Mutational analysis of a nanobody designed against a Nocardioides cupin protein

The target is a cupin domain-containing protein from Nocardioides.

Target sequence: MSAKEDGRVDLTRVAAELVGDLGNHASGRTARTIVHGSGLRTVVMALDTGRELADHKAPGPAVLQVLRGELELRWEGEVAVLREGELIPIPDAIHAVHAQTRCAFMLSVALPSA

Starting nanobody (VHH), numbered sequentially along the chain: QVQLQESGGGSVQPGGSLTLSCAASGYIDSTYEMGWFRQAPGKENEGVAAIDYDGDYTTYADSVKGRFTISRDNAKDTVYLRMNSLKPEDTAIYYCASWYILYTFGRGVNYWGQGTQVTVSS

None of these binders has been made or assayed, and all structures and binding effects are computed predictions.

1. The mutations are Y103N and R107K, both in CDR3, and the predicted hold on the target is tighter. Binder Tyr103 lies against target His56 and Pro59, whereas the smaller Asn103 only grazes target Arg41. Binder Arg107 brushes target Pro59 and Pro112, but Lys107 has no lasting contact. CDR1 also loses some packing, so the contacts do not explain the gain. This variant becomes the working design.

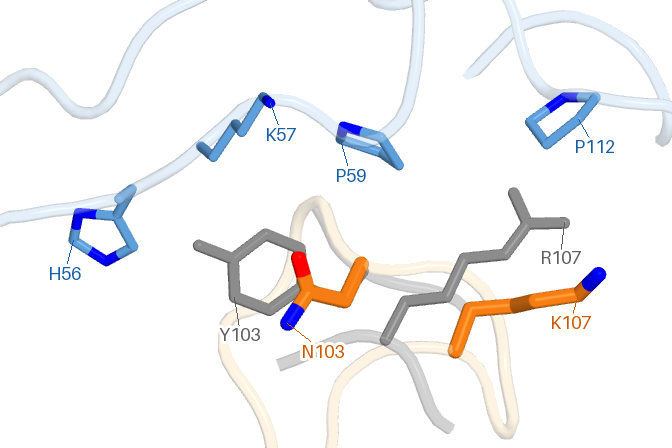
Y103N and R107K, with old side chains in gray, new ones in orange, and target His56, Lys57, Pro59 and Pro112 in blue. Here and below, any dashes link polar atoms that lie close in one sampled model; some don't hold up in repeat predictions, and the text doesn't count them.

2. When S30Y, Y32D and L102M are introduced into the working design, predicted binding declines sharply. Beforehand, in CDR1, Ser30 hydrogen-bonds to the backbone of target Ala31 and Tyr32 grazes target Arg29, while CDR3 Leu102 rests on target Val43, Met45, Leu107 and Val109. The variant cannot be placed reliably on the target. Tyrosine may be too bulky at position 30, but the three effects are inseparable.

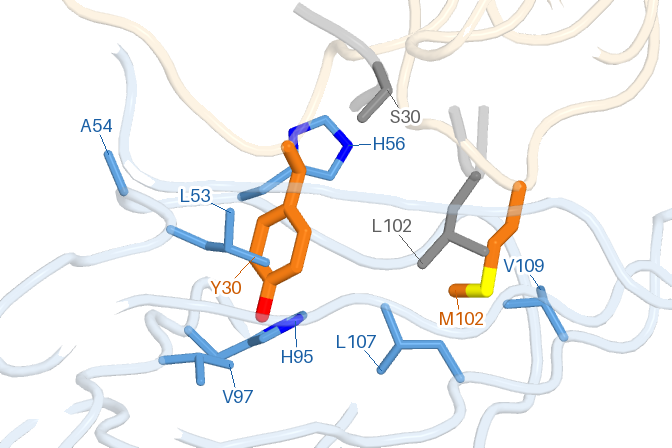
L102M and S30Y, shown with target Leu53, His56, His95, Leu107 and Val109.

3. For E33A, the predicted outcome is a large loss of affinity. Glu33 in CDR1 forms a salt bridge with Arg41 on a target strand. Alanine removes the carboxylate, and no convincing bound arrangement remains, suggesting that this charge pair helps anchor the nanobody.

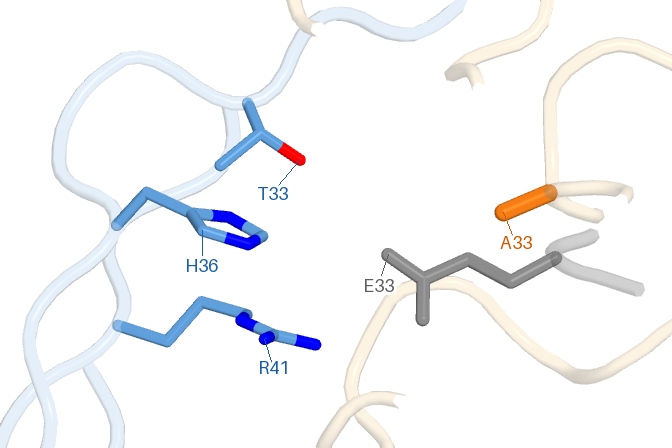
E33A, shown with target Thr33, His36 and Arg41.

4. The mutations are Y32S, T59I and I101Y, one in each CDR, and the modelled hold is much looser. Binder Tyr32 and Thr59 only skim the target, but Ile101 packs against target Val43 and hydrogen-bonds through its backbone to Arg41. The variant has no dependable binding geometry. Crowding by Tyr101 is plausible, although this mutation is not examined alone.

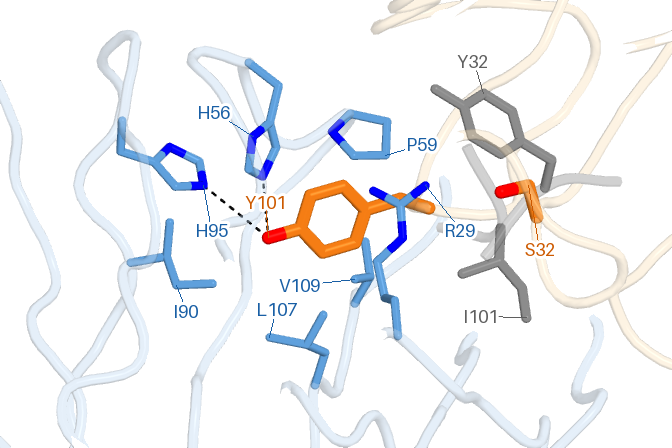
I101Y and Y32S, shown with target Arg29, His56, Pro59, Leu107 and Val109.

5. When L102S is introduced, predicted binding holds roughly steady. Of leucine's hydrophobic partners on the target strands, serine keeps only Leu107. Elsewhere, binder Tyr100 gains a hydrogen bond to the backbone of target Ala54, and binder Tyr27 and Thr31 regain packing on target Ala26 and Arg29, which may compensate. The working design retains Leu102.

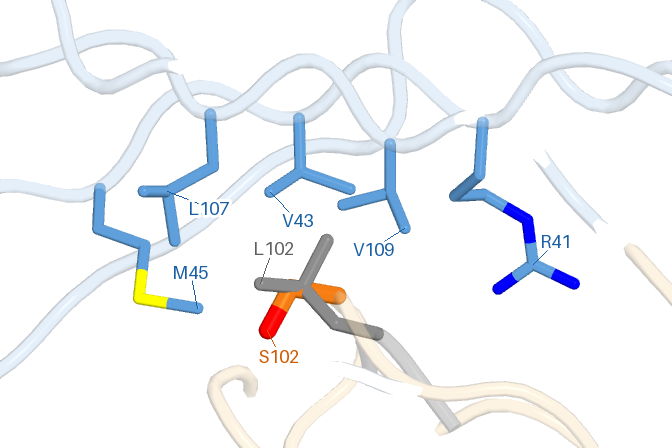
L102S, shown with target Val43, Met45, Leu107 and Val109.

6. For E33A with L102T, the predicted outcome is a loss of affinity. The salt bridge to target Arg41 again disappears, while binder Thr102 keeps target Val43 and Leu107 but leaves Met45 and Val109. The additional contacts of variant 5 reappear, perhaps explaining why the loss is milder than with E33A alone.

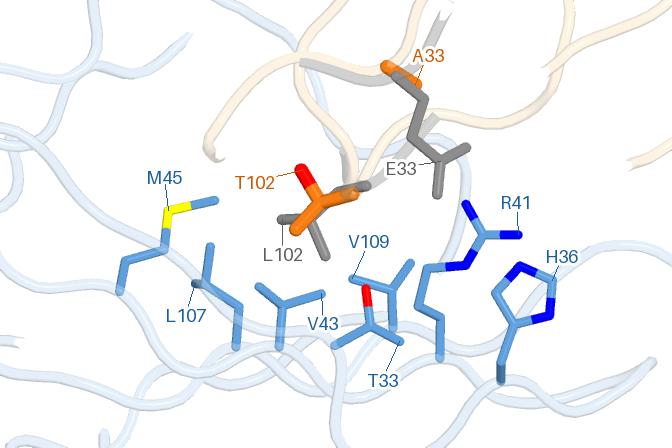
L102T and E33A, shown with target Arg41, Val43, Met45, Leu107 and Val109.

7. The mutation is Y100A, and the computed hold is looser. Tyr100 in CDR3 packs against target Leu53 and His56, whereas alanine scarcely reaches His56. New packing by binder Thr31 and Thr104 apparently cannot make up for the missing ring.

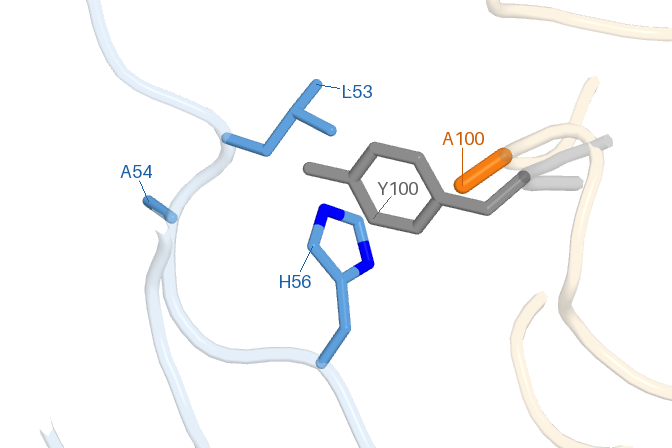
Y100A, shown with target Leu53, Ala54 and His56.

8. When Y100L is introduced, predicted binding declines. Leucine still meets target Leu53 and His56, so the contacts alone do not account for the result. Together with variant 7, it suggests that a flat aromatic ring suits this surface better than an aliphatic side chain.

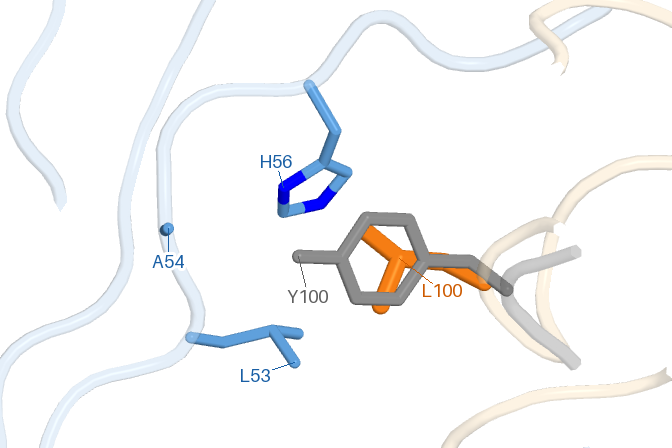
Y100L, shown with target Leu53, Ala54 and His56.

9. For Y57F, Y100F and N110D together, the predicted outcome is a gain of affinity. In CDR2, Phe57 preserves tyrosine's packing on target Thr33 and His36. Binder residue 100 shifts from target Leu53 and His56 to Met45 and Leu53, a nonpolar pair that may suit a ring without a hydroxyl. CDR3 residue 110 has no stable target contact before or after. No single mutation can be credited, and all three enter the working design.

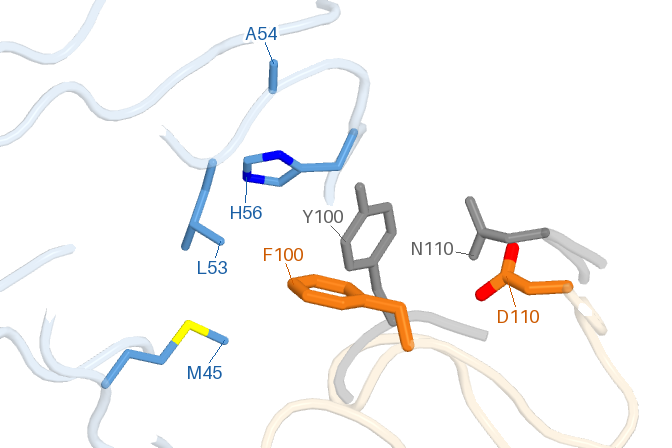
Y100F and N110D, shown with target Met45, Leu53, Ala54 and His56.

10. The mutations are S30D and the reversion F57Y, and the expected hold is looser. Binder Asp30 keeps serine's contacts with target Ala31 and adds packing and a hydrogen bond to Thr30, while binder Tyr57 has the same partners as Phe57. The added contacts do not explain a loss, which might reflect the cost of stripping water from the new carboxylate or the restored hydroxyl.

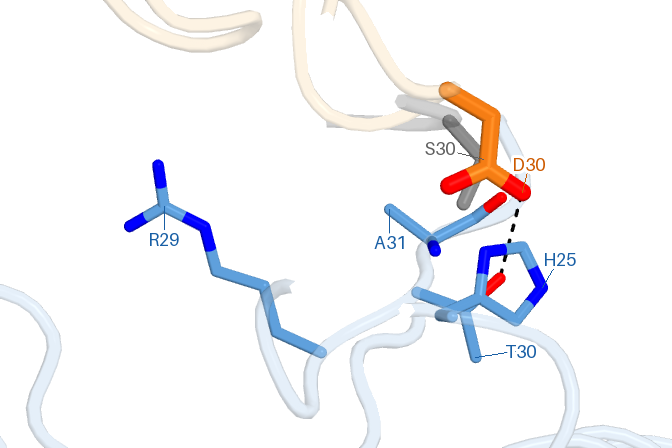
S30D, shown with target His25, Arg29, Thr30 and Ala31.

11. When S30V is introduced, modelled binding declines. Valine sits against target Thr30 and Ala31 but lacks serine's hydrogen bond to the Ala31 backbone. This single mutation suggests that the polar bond is worth more here than extra nonpolar contact.

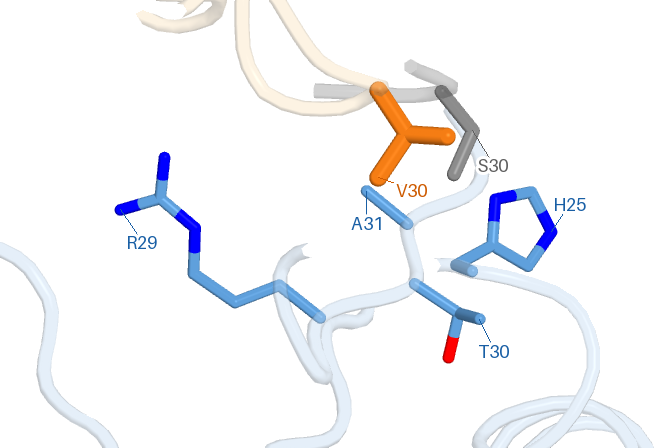
S30V, shown with target His25, Arg29, Thr30 and Ala31.

12. For Y27W with E33I, both in CDR1, the predicted outcome is a loss of affinity. Binder Tyr27 leans on target Ala26, whereas tryptophan only brushes Ser27 and Arg29. Binder Ile33 loses contact with the target, although binder Tyr53 newly meets target His25. In light of variant 3, the missing salt bridge is the likelier cause.

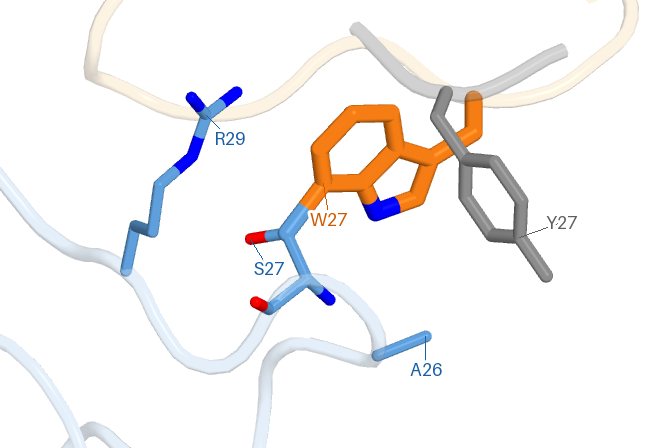
Y27W, shown with target Ala26, Ser27 and Arg29.

13. The mutation is D29N, and the predicted hold is looser. Asp29 in CDR1 hydrogen-bonds to target Ser27 and forms a salt bridge with Arg29. Asparagine loses both and rests on target His25, with some repacking elsewhere. Because the two side chains are nearly the same size, the negative charge appears to be what matters.

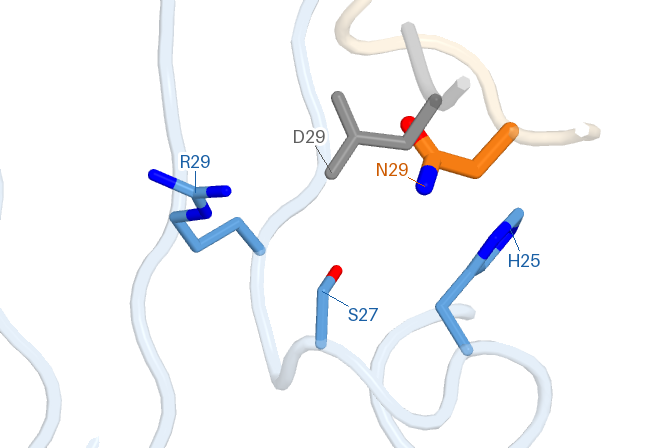
D29N, shown with target His25, Ser27 and Arg29.

14. When F57T and N103Q are introduced, computed binding declines steeply. Binder Phe57 spans target Thr33 and His36, but threonine reaches only His36. Binder Gln103, like asparagine, merely skims target Arg41. Loss of the aromatic surface is therefore the more probable explanation, though the mutations are not separated.

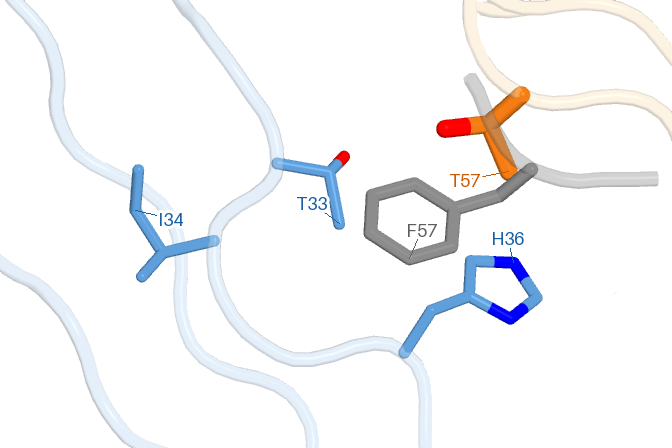
F57T, shown with target Thr33, Ile34 and His36.

15. For S30N, T58I and L102Y, the predicted outcome is a loss of affinity. Binder Asn30 keeps the hydrogen bond to target Ala31 and adds one to Thr30, while CDR2 residue 58 still has no steady partner. Binder Tyr102 retains target Leu107 and Val109, trades Val43 for Ala58 and Pro59, and hydrogen-bonds to His95. The larger side chains may fit less well despite these bonds, but the contacts identify no clear cause.

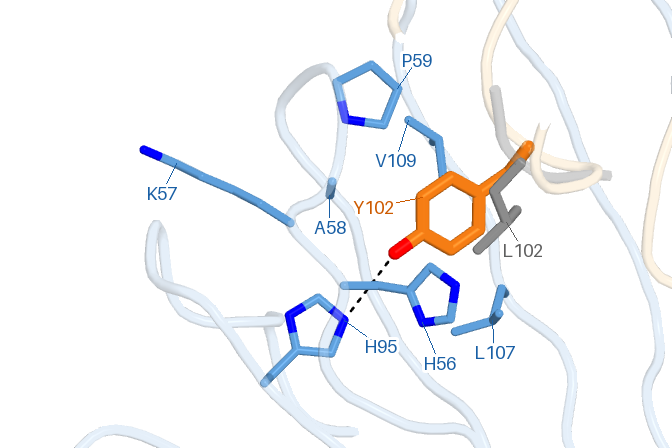
L102Y, shown with target Ala58, Pro59, His95, Leu107 and Val109.

16. The mutation is T104P, and the modelled hold is tighter. Thr104 in CDR3 packs against target Leu111, and proline keeps that contact while adding target Pro59. Its nonpolar ring plausibly suits these two loop residues, and its restricted backbone may also steady CDR3. Pro104 joins the working design.

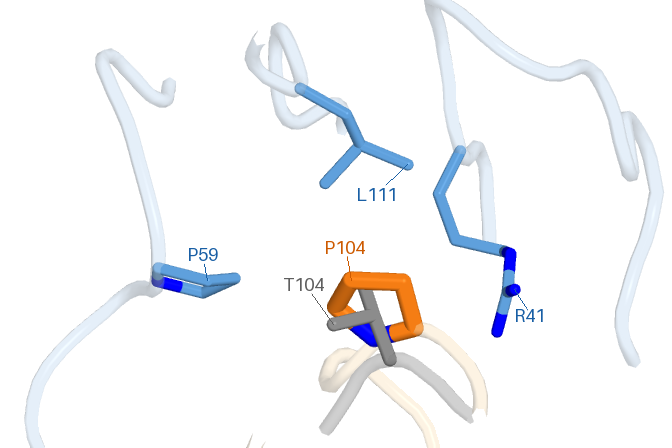
T104P, shown with target Arg41, Pro59 and Leu111.

17. When S30N and T31I are introduced, predicted binding falls sharply. Binder Asn30 leaves target Ala31 to bond with the backbone of Ala54. Where binder Thr31 grazes target Arg29 and Ala31, isoleucine packs against both, as well as Met45 and Leu53. Binder Asp29 loses its hydrogen bond to target Ser27, suggesting that the extra packing comes with a displaced CDR1.

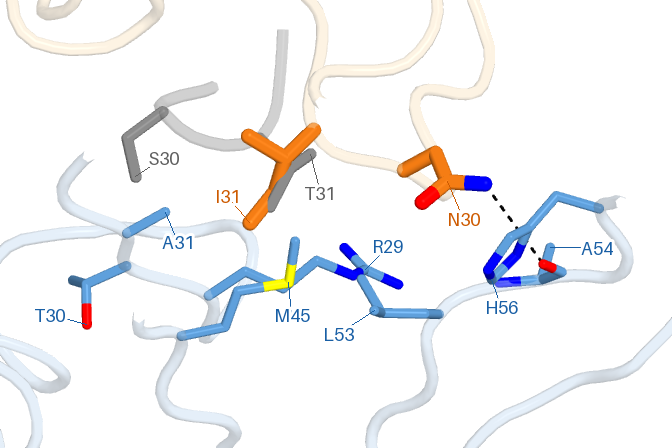
T31I and S30N, shown with target Arg29, Ala31, Met45, Leu53 and Ala54.

18. For D29L, S30I and F100W, the predicted outcome is a large loss of affinity. The CDR1 mutations remove the polar groups that engage target Ser27, Arg29 and Ala31, while tryptophan enlarges the ring that lies on target Met45, Leu53 and His56. No reliable complex emerges. The result agrees with variants 11 and 13, leaving tryptophan's own effect unknown.

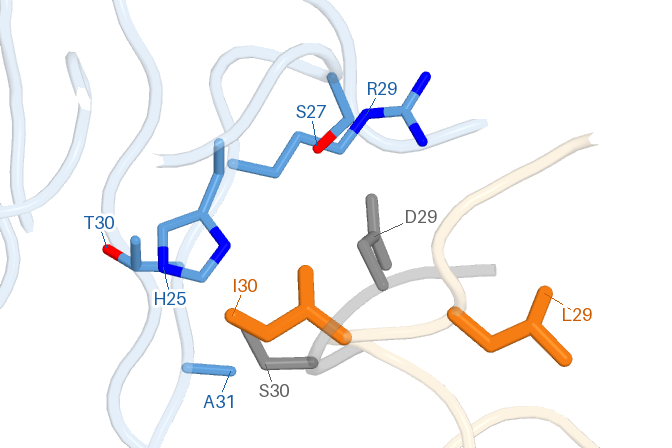
S30I and D29L, shown with target Ser27, Arg29, Thr30 and Ala31.

19. The mutations are S30I and P104R, and the expected hold is much looser. Binder Ile30, like valine, touches target Thr30 and Ala31 without the backbone hydrogen bond. Binder Arg104 exchanges packing on target Pro59 and Leu111 for a hydrogen bond to the Pro112 backbone. Both losses probably contribute, and new contacts between binder Tyr27 and target Ser27 do not appear to offset them.

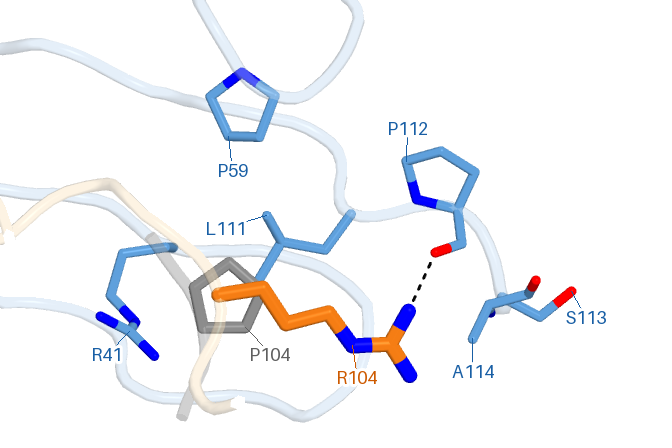
P104R, shown with target Arg41, Pro59, Leu111 and Pro112.

The best design overall is variant 16, which carries Y57F, Y100F, Y103N, T104P, R107K and N110D. It is predicted to bind far better than the starting nanobody, with moderate confidence in the modelled interface.

Final sequence: QVQLQESGGGSVQPGGSLTLSCAASGYIDSTYEMGWFRQAPGKENEGVAAIDYDGDFTTYADSVKGRFTISRDNAKDTVYLRMNSLKPEDTAIYYCASWFILNPFGKGVDYWGQGTQVTVSS

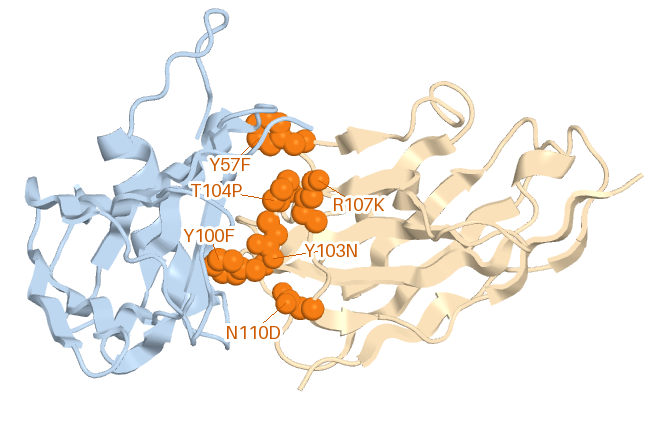
The final complex, with the target in pale blue, the binder in pale orange, and side chains that differ from the start as orange spheres.

The predictions favor a binder that combines polar anchors in CDR1 with nonpolar packing from CDR2 and CDR3. In CDR1, they favor acidic side chains at positions 29 and 33, paired with target Arg29 and Arg41 respectively, and a small hydrogen-bonding serine at position 30 against the backbone of target Ala31.

Aromatic rings appear preferred at binder position 57, over target Thr33 and His36, and at position 100, over target Met45, Leu53 and His56, with phenylalanine at both in the best design. Proline is favored at binder position 104, against target Pro59 and Leu111. Binder Ile101 contributes a backbone bond to target Arg41 and packing on Val43. Binder Leu102 covers target Val43, Pro59, Leu107 and Val109, although serine is tolerated there in an earlier working design.

The predictions argue against neutralizing either CDR1 acid, removing either aromatic ring, or enlarging binder Ser30, since every variant that does so fares worse, though often alongside other mutations. They also caution against adding contacts for their own sake, because several variants gain packing or hydrogen bonds and still lose predicted affinity.